# Designing a minibinder against the relaxosome protein TraY

The target is TraY, a bacterial protein involved in conjugative DNA transfer. The sequence used may represent just one domain.

Target sequence: MLSVRLPKDLETRLDFLAAQTNRTKSFYAIEALTRHIEELEDIYLSEKAYKEFLLSGEEALSADEARKTLGL

Starting binder, a helical miniprotein of 93 residues: SLEKLAREILEIVVAMIKKGASKSEIYSEVFKIVLKEKLSLDEIEKLFESAIKQVEERMEAGEDEEVLKKAFKILKYAHEVLKKYMEAAAAAQ

Structure prediction before any mutation:
């Protein structure tokens, strides 16, 4: 179980939004975390892949070569 | 042409998504292909702009929206990484 203590300003803004839209604070908190975690994963994985390719010494591929290798 | 290359990259990304490839594998393949071309920053911008436009056109045509949304994110973040490191390399000159 994850437990977080929200800053007062943020909790107030969540209370307002939840009340105005007839939703729970949890609904908005989960939505916000889901979207942001997905973004952080893409940033991390893309940078990792770029750096790993540069460090590997692997040869760059043409699109045709990539399709062949992947069985596409 | 850059438009043809963009189409080829998009088709590979889409095919990999449909086959259940991991994001790591997909990003790796995108970089292997793009870096072979030794494109300038301008050409990188035009390449990804073309690829994004093709994703948007296919989504408007009613093609597999979930796959195309994933492809859009892959193209977006790959573009941002390339831009970041190429701009840093240019500034170091």
């Amino acid at each position: 179980m994850l437990s977080v203590r929200l800053p007062k300003d943020l909790e107030t803004r969540l209370d307002f939004l939840a009340a105005q839209t007839n939703r729970t604070k949890s609904f908005y908190a989960i939505e916000a975390l889901t979207r942001h975690i997905e973004e952080l994963e893409d940033i991390y994985l893309s940078e990792k892949a770029y750096k790993e390719f540069l460090l590997s010494g692997e040869e760059a591929l043409s699109a045709d070569e990539a399709r062949k290798t992947l069985g596409l | 042409s850059l438009e043809k290359l963009a189409r080829e990259i998009l088709e590979i990304v889409v095919a990999m998504i449909k086959k259940g490839a991991s994001k790591s594998e997909i990003y790796s393949e995108v970089f292997k292909i793009v870096l072979k071309e030794k494109l300038s920053l301008d050409e990188i911008e035009k390449l990804f702009e073309s690829a994004i436009k093709q994703v948007e056109e296919r989504m408007e045509a009613g093609e597999d929206e979930e796959v195309l949304k994933k492809a859009f994110k892959i193209l977006k973040y790959a573009h941002e990484v390339l831009k970041k490191y190429m701009e840093a390399a240019a500034a170091a000159q």

The site begins with a target helix carrying acidic residues (Glu38, Glu39, Asp42, Glu47) and hydrophobic ones (Leu45, Tyr50, Phe53). It continues through a loop, Glu58 to Ser62, into a short helix and tail bearing Ala63, Arg67, Leu70 and Leu72. Binder helices 1, 2 and 4 face this surface.

All structures and outcomes here are computational predictions, not measurements. Each mutant is built from, and compared with, the incumbent, meaning the best design so far. Substitutions are always in the binder, and the contact partners named are the target's.

## 1. A15D and L35E

Binder Ala15, in helix 1, touches target Leu72, while Leu35, in helix 2, lies against Tyr50 and Phe53. Predicted binding is essentially unchanged, and the starting design remains the incumbent. Asp15 has no stable partner, but Glu35 keeps both aromatic neighbours and hydrogen-bonds to Tyr50, which may offset the loss.

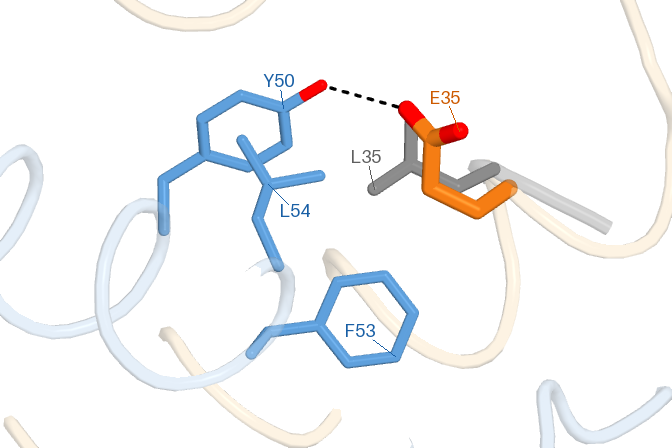
L35E beside Tyr50, Phe53 and Leu54, with the old side chain gray, the new one orange and target residues blue. Throughout, dashed lines are the polar contacts of just the one model drawn; only those that persist from model to model count as bonds in the text.

## 2. Y27H, F31L and Y77T

In helix 2, Tyr27 hydrogen-bonds to target Asp42 and touches Leu45 and Ser46, while Phe31 meets Ala49 and Tyr50. Tyr77, in helix 4, covers Glu39, Asp42 and Ile43. The mutant ranks worse. Its placement is too uncertain to read contacts, but shrinking three aromatic residues together plausibly removes too much complementary surface.

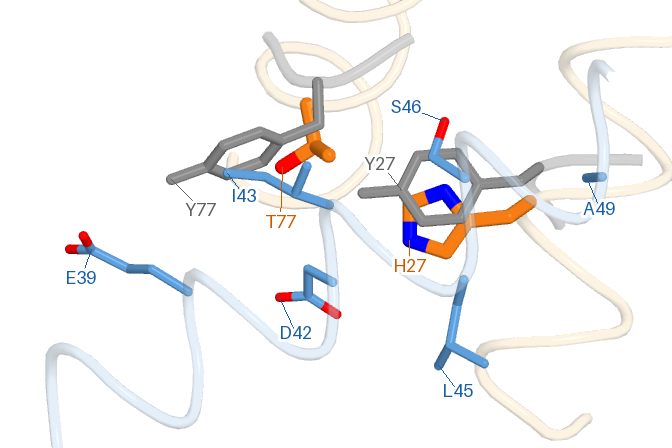
Y27H and Y77T near target Glu39, Asp42, Ile43, Leu45 and Ser46.

## 3. K36H and Y85E

Lys36, in helix 2, rests along target Ala60, Leu61 and Ser62. Tyr85, in helix 4, touches Tyr50 and hydrogen-bonds to Lys51. This mutant is superior by the score and becomes the incumbent. His36 keeps the loop contacts, Glu85 retains only Tyr50, and binder Ile12 now reaches Leu72. These contacts do not clearly explain the gain, and neither substitution can be credited alone.

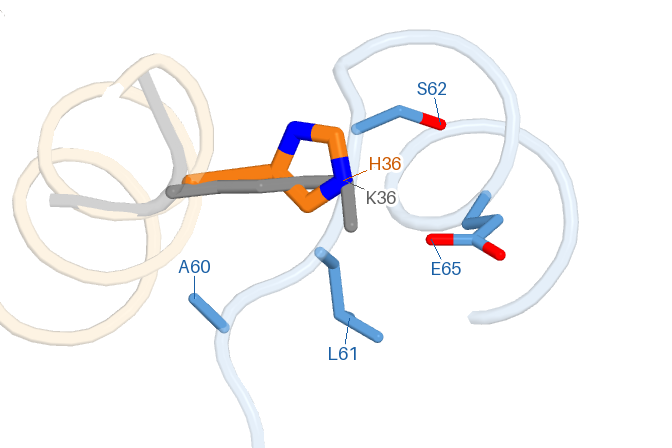
K36H beside target Ala60, Leu61, Ser62 and Glu65.

## 4. I12M and V81E

Ile12, in helix 1, touches target Ala63 and Leu72; Val81, in helix 4, sits against Ser46, Glu47 and Tyr50. Predicted binding is reduced. Met12 trades its partners for Leu70. Glu81 keeps valine's neighbours, but both it and binder Glu85 now lie near target Glu47, so repulsion among carboxylates is a likely cost.

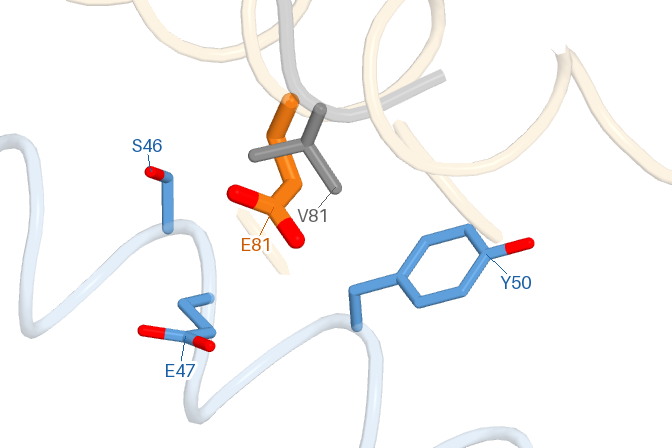
V81E near target Ser46, Glu47 and Tyr50.

## 5. K19R and K32F

Lys19, in helix 1, hydrogen-bonds to the backbone of target Leu70. Lys32, in helix 2, lies against Phe53, forms a salt bridge with Glu58 and makes a main-chain hydrogen bond with Leu61. The mutant ranks far worse. Both hydrogen bonds survive, but Phe32 cannot pair with Glu58, making the lost salt bridge the leading suspect.

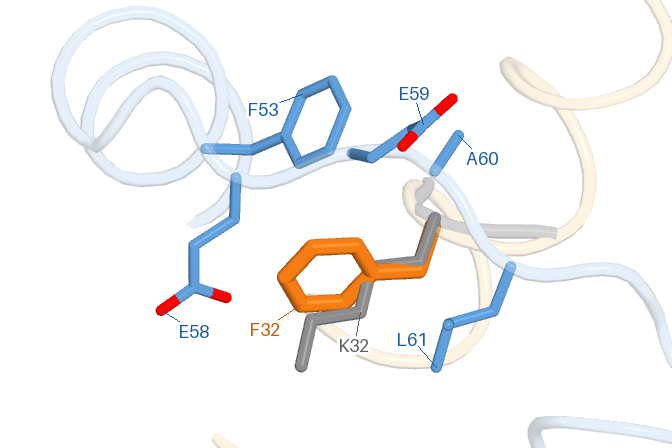
K32F near target Phe53, Glu58 and Leu61.

## 6. Y27H, I33V and Y77F

Tyr27 bonds to target Asp42, Ile33 in helix 2 touches Ala63 and Ala66, and Tyr77 covers Glu39, Asp42 and Ile43. The combination is predicted to be damaging. Phe77 preserves its contacts, but His27 leaves Asp42 and Leu45, bonding to Ser46 instead, and Val33 loses Ala66. The shorter side chains probably fill the interface less well.

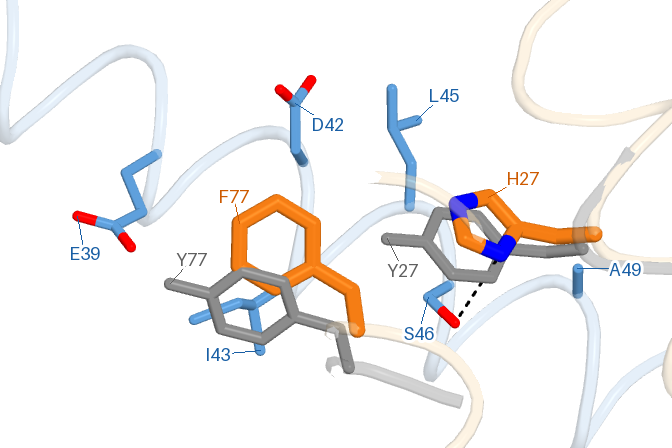
Y77F and Y27H near target Glu39, Asp42, Ile43, Leu45 and Ser46.

## 7. Y27F and F31Y

These substitutions move a hydroxyl from Tyr27, which bonds to target Asp42, to Phe31, which meets Ala49 and Tyr50. The result is inferior by the score. Both rings keep their packing, and Tyr31 bonds to the backbone of Ser46, but the Asp42 bond disappears. A hydrogen bond to a charged carboxylate may be worth more than its replacement.

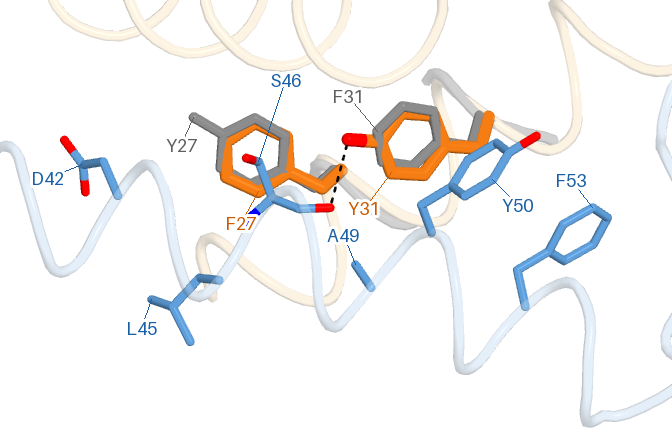
Y27F and F31Y near target Asp42, Ser46, Ala49 and Tyr50.

## 8. Y27N and V81H

Tyr27 contacts target Asp42, Leu45 and Ser46, and Val81 meets Ser46, Glu47 and Tyr50 from the neighbouring helix. Predicted binding is greatly reduced. No reliable arrangement of the complex emerges, so explanations are tentative: asparagine lacks tyrosine's reach, and a rigid histidine ring may crowd the space valine occupied.

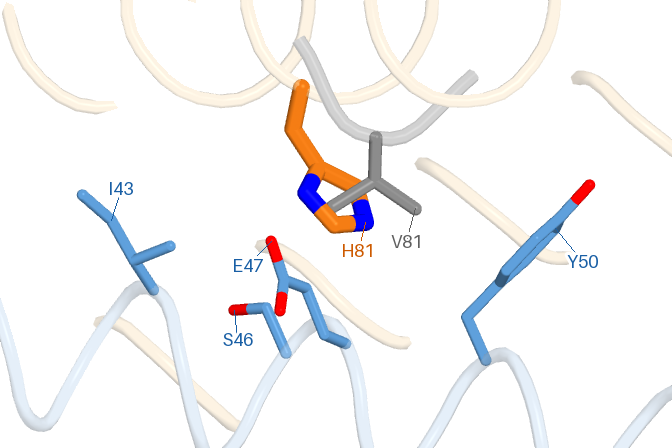
V81H near target Ile43, Ser46, Glu47 and Tyr50.

## 9. A15R, E37R and E85N

Ala15 touches target Leu72, Glu37 in helix 2 only grazes Ser62, and Glu85 lies against Tyr50. This mutant ranks far below the incumbent. Asn85 keeps Tyr50, but neither arginine finds a stable partner, and binder Ile12 loses Ala63 and Leu72. Looser packing along helix 1 may contribute, though it hardly explains so large a drop.

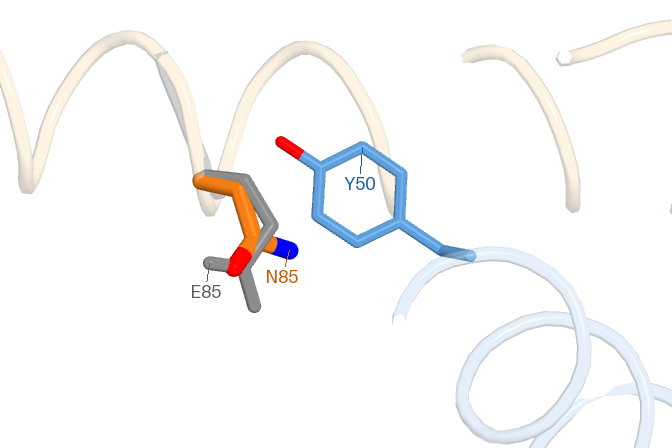
E85N beside target Tyr50, with the old binder superimposed on the new pose.

## 10. L5A and A15L

Both positions lie in helix 1, where Leu5 brushes target Ala63 and Ala15 touches Leu72. The pair is predicted to be damaging. Ala5 has no lasting contact, and Leu15 keeps Leu72 while binder Ile12 loses it. The larger leucine may displace a neighbour's contact instead of adding to it.

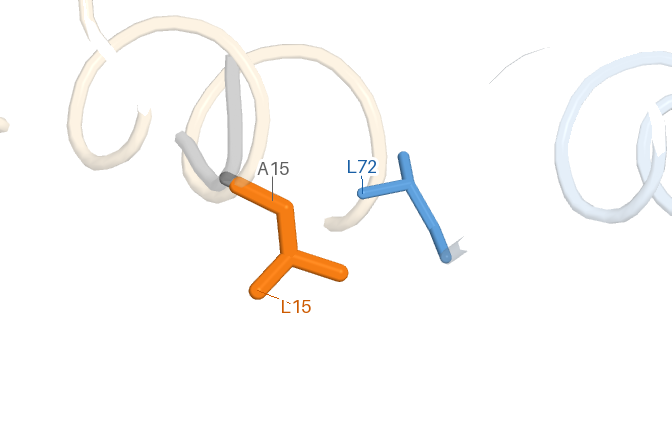
A15L beside target Leu72.

## 11. S28T and Y77H

Ser28, in helix 2, makes slight contact with target Ala49, and Tyr77 covers Glu39, Asp42 and Ile43. Predicted binding is improved, and both substitutions enter the incumbent. Thr28 also brushes Phe53. His77 hydrogen-bonds to Glu39 while keeping Asp42 and Ile43, and binder Lys76 gains a salt bridge with Glu39. Better polar pairing with this acidic patch is a plausible reason, although Thr28 may contribute.

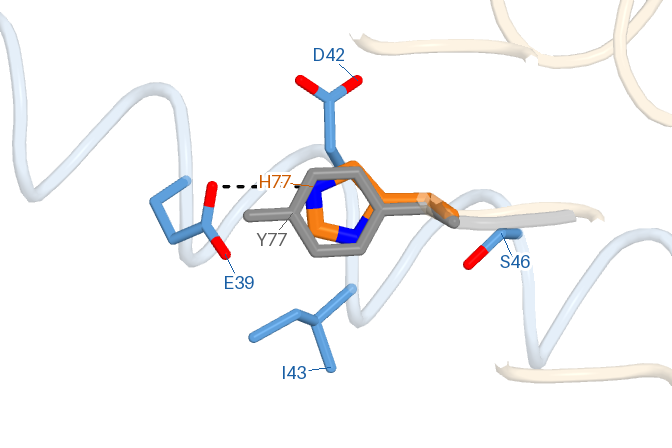
Y77H near target Glu39, Asp42, Ile43 and Ser46.

## 12. I12Y and K32F

Ile12 contacts target Ala63 and Leu72, while Lys32 lies against Phe53 and pairs with Glu58. By the score, the mutant is far inferior. The binder cannot be placed with confidence. Phe32 again removes the charge that complements Glu58, and tyrosine may be too bulky at position 12.

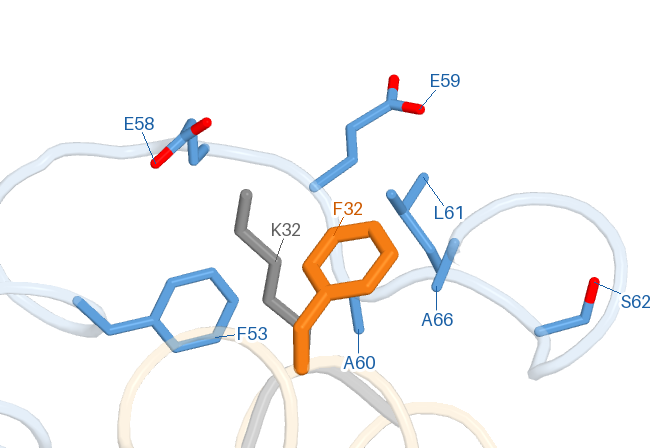
K32F near target Phe53, Glu58 and Leu61, with the mutant superimposed on the earlier design's pose.

## 13. K32I, L35F and H36W

Along helix 2, Lys32 pairs with target Glu58, Leu35 meets Tyr50 and Phe53, and His36 follows the loop from Ala60 to Ser62. The mutant ranks worse. Ile32 adds Ala60 and Leu61, Phe35 adds Leu54, and Trp36 keeps the loop. However, the Glu58 salt bridge and binder Tyr27's bond to Asp42 both vanish. Extra hydrophobic contact apparently fails to replace them.

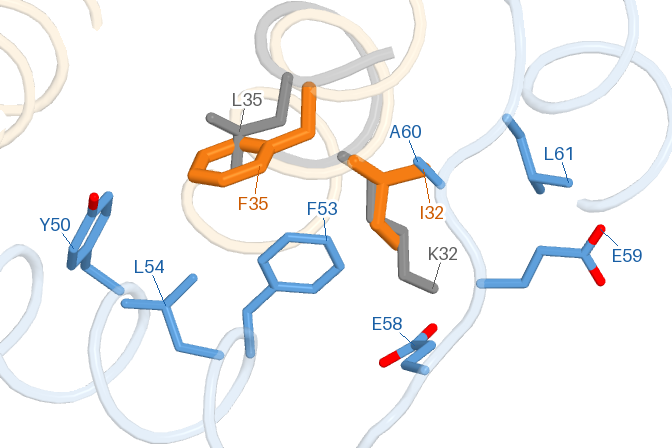
K32I and L35F near target Tyr50, Phe53, Leu54, Glu58 and Leu61.

## 14. Y27F and H36K

Tyr27 donates a hydrogen bond to target Asp42, and His36 touches Ala60, Leu61 and Ser62. Predicted binding is sharply reduced. Phe27 keeps Leu45 and Ser46 but loses the Asp42 bond, while Lys36, the original residue, misses Ser62. This suggests that the tyrosine hydroxyl, the histidine or both matter.

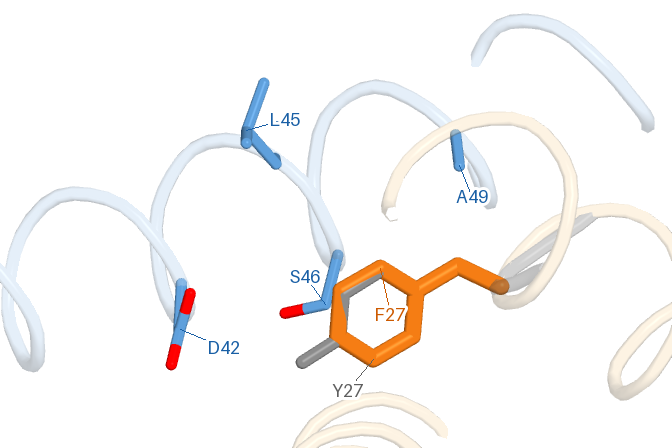
Y27F near target Asp42, Leu45, Ser46 and Ala49.

## 15. L35G and L82W

Leu35 lies against target Tyr50 and Phe53, and Leu82, in helix 4, also touches Tyr50. These substitutions are predicted to be damaging. Trp82 extends to Phe53, but Gly35 only skims Phe53 and Ala60, and binder Lys32 loses its salt bridge to Glu58. Glycine also tends to destabilize helices, which may add to the cost.

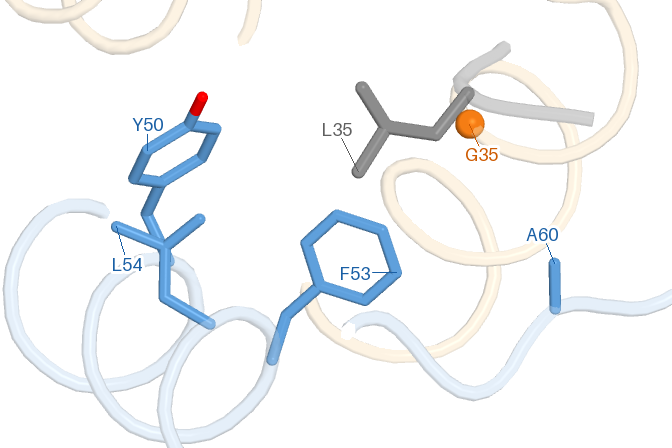
L35G near target Tyr50, Phe53, Leu54 and Ala60.

## 16. E8K and F31L

Glu8, in helix 1, touches target Ala63 and sits near the like-charged Asp64. Phe31 contacts Ser46, Ala49 and Tyr50. The mutant ranks far worse. Lys8 gains a salt bridge with Asp64 but also lies against the positive Arg67. Leu31 loses Ser46, and binder Lys32 loses its main-chain bond to Leu61. Poorer seating of helix 2 may outweigh the new ion pair.

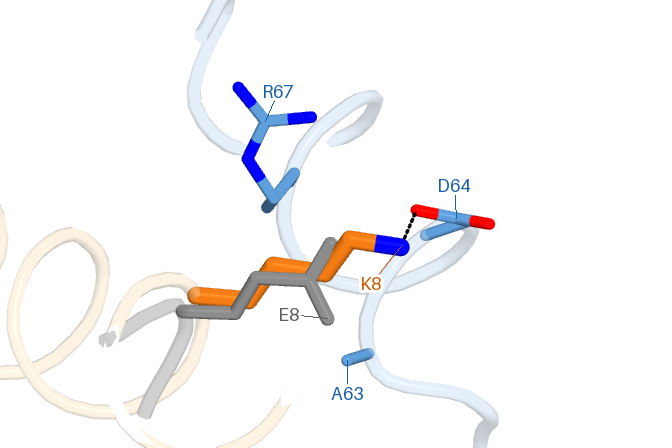
E8K near target Ala63, Asp64 and Arg67.

## 17. L5E and I12A

Leu5 grazes target Ala63, while Ile12 contacts both Ala63 and Leu72. The outcome is far inferior by the score. Neither new residue holds a consistent contact. Alanine is probably too short to engage the target's last helix and tail, although Glu5 could share the blame.

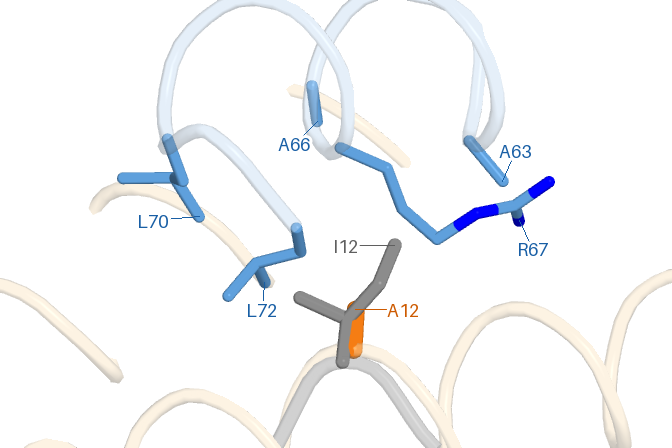
I12A near target Ala63, Ala66, Arg67, Leu70 and Leu72.

## 18. I44V and V81Q

Ile44, in helix 3, has no regular contact with the target; Val81 meets Ser46, Glu47 and Tyr50. The pair is predicted to be tolerated, ranking about the same, and the incumbent stays. Val44 remains outside the interface, and Gln81 keeps valine's partners. Glutamine resembles glutamate without the charge, supporting the idea that Glu81 suffered from repulsion by target Glu47.

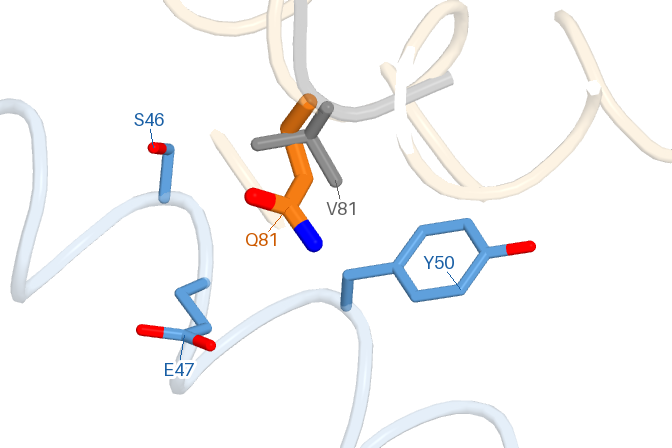
V81Q near target Ser46, Glu47 and Tyr50.

## 19. E29M, I44V and V81Q

The previous pair returns with a substitution at Glu29, in helix 2, which touches target Leu70. The combination is predicted to be advantageous, and all three are kept. Met29 reaches Leu61, Ala66 and Leu70, while Gln81 keeps the same neighbours. Because the pair alone was neutral, E29M accounts for the gain in this background, probably because a flexible nonpolar chain suits this hydrophobic patch better than a carboxylate.

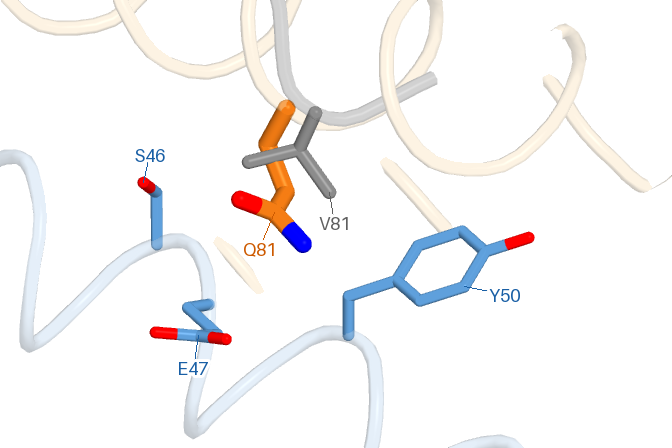
V81Q in this mutant, beside target Ser46, Glu47 and Tyr50.

## What TraY wants from a binder

Mutant 19 is the best design overall and ranks far better than the start, with a confidently predicted interface. It carries S28T, E29M, K36H, I44V, Y77H, V81Q and Y85E.

Final sequence: SLEKLAREILEIVVAMIKKGASKSEIYTMVFKIVLHEKLSLDEVEKLFESAIKQVEERMEAGEDEEVLKKAFKILKHAHEQLKKEMEAAAAAQ

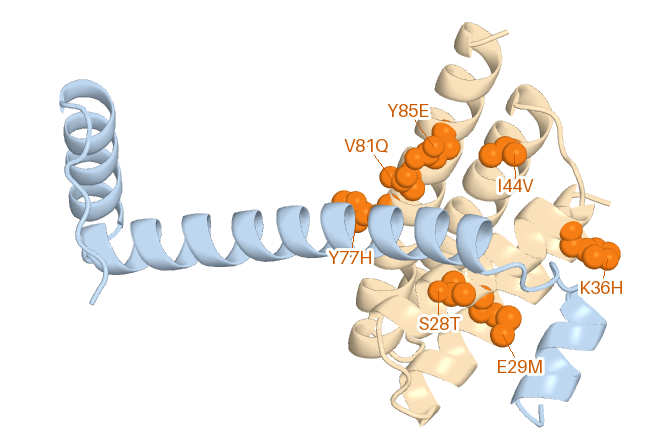
The final complex, with the target pale blue, the binder pale orange and side chains differing from the start as orange spheres.

Most substitutions were tested in groups, so individual preferences are inferences. The predictions favor a binder whose helix 2 combines polar anchors with fitted packing: Tyr27 bonding to target Asp42, Lys32 pairing with Glu58, Phe31 against Ala49 and Tyr50, and His36 along the loop. They also favor medium-sized nonpolar side chains facing the target's last helix and tail, as with binder Ile12, Met29 and Ile33.

Along the target's acidic helix, the favored binder offers hydrogen-bond donors and positive charges, including His77 and Lys76 for Glu39. Position 81 accepts uncharged valine or glutamine.

The predictions argue against removing binder Tyr27's hydroxyl or Lys32's charge, shrinking Phe31, making position 12 tiny or bulky, and placing an acid at position 81 beside target Glu47.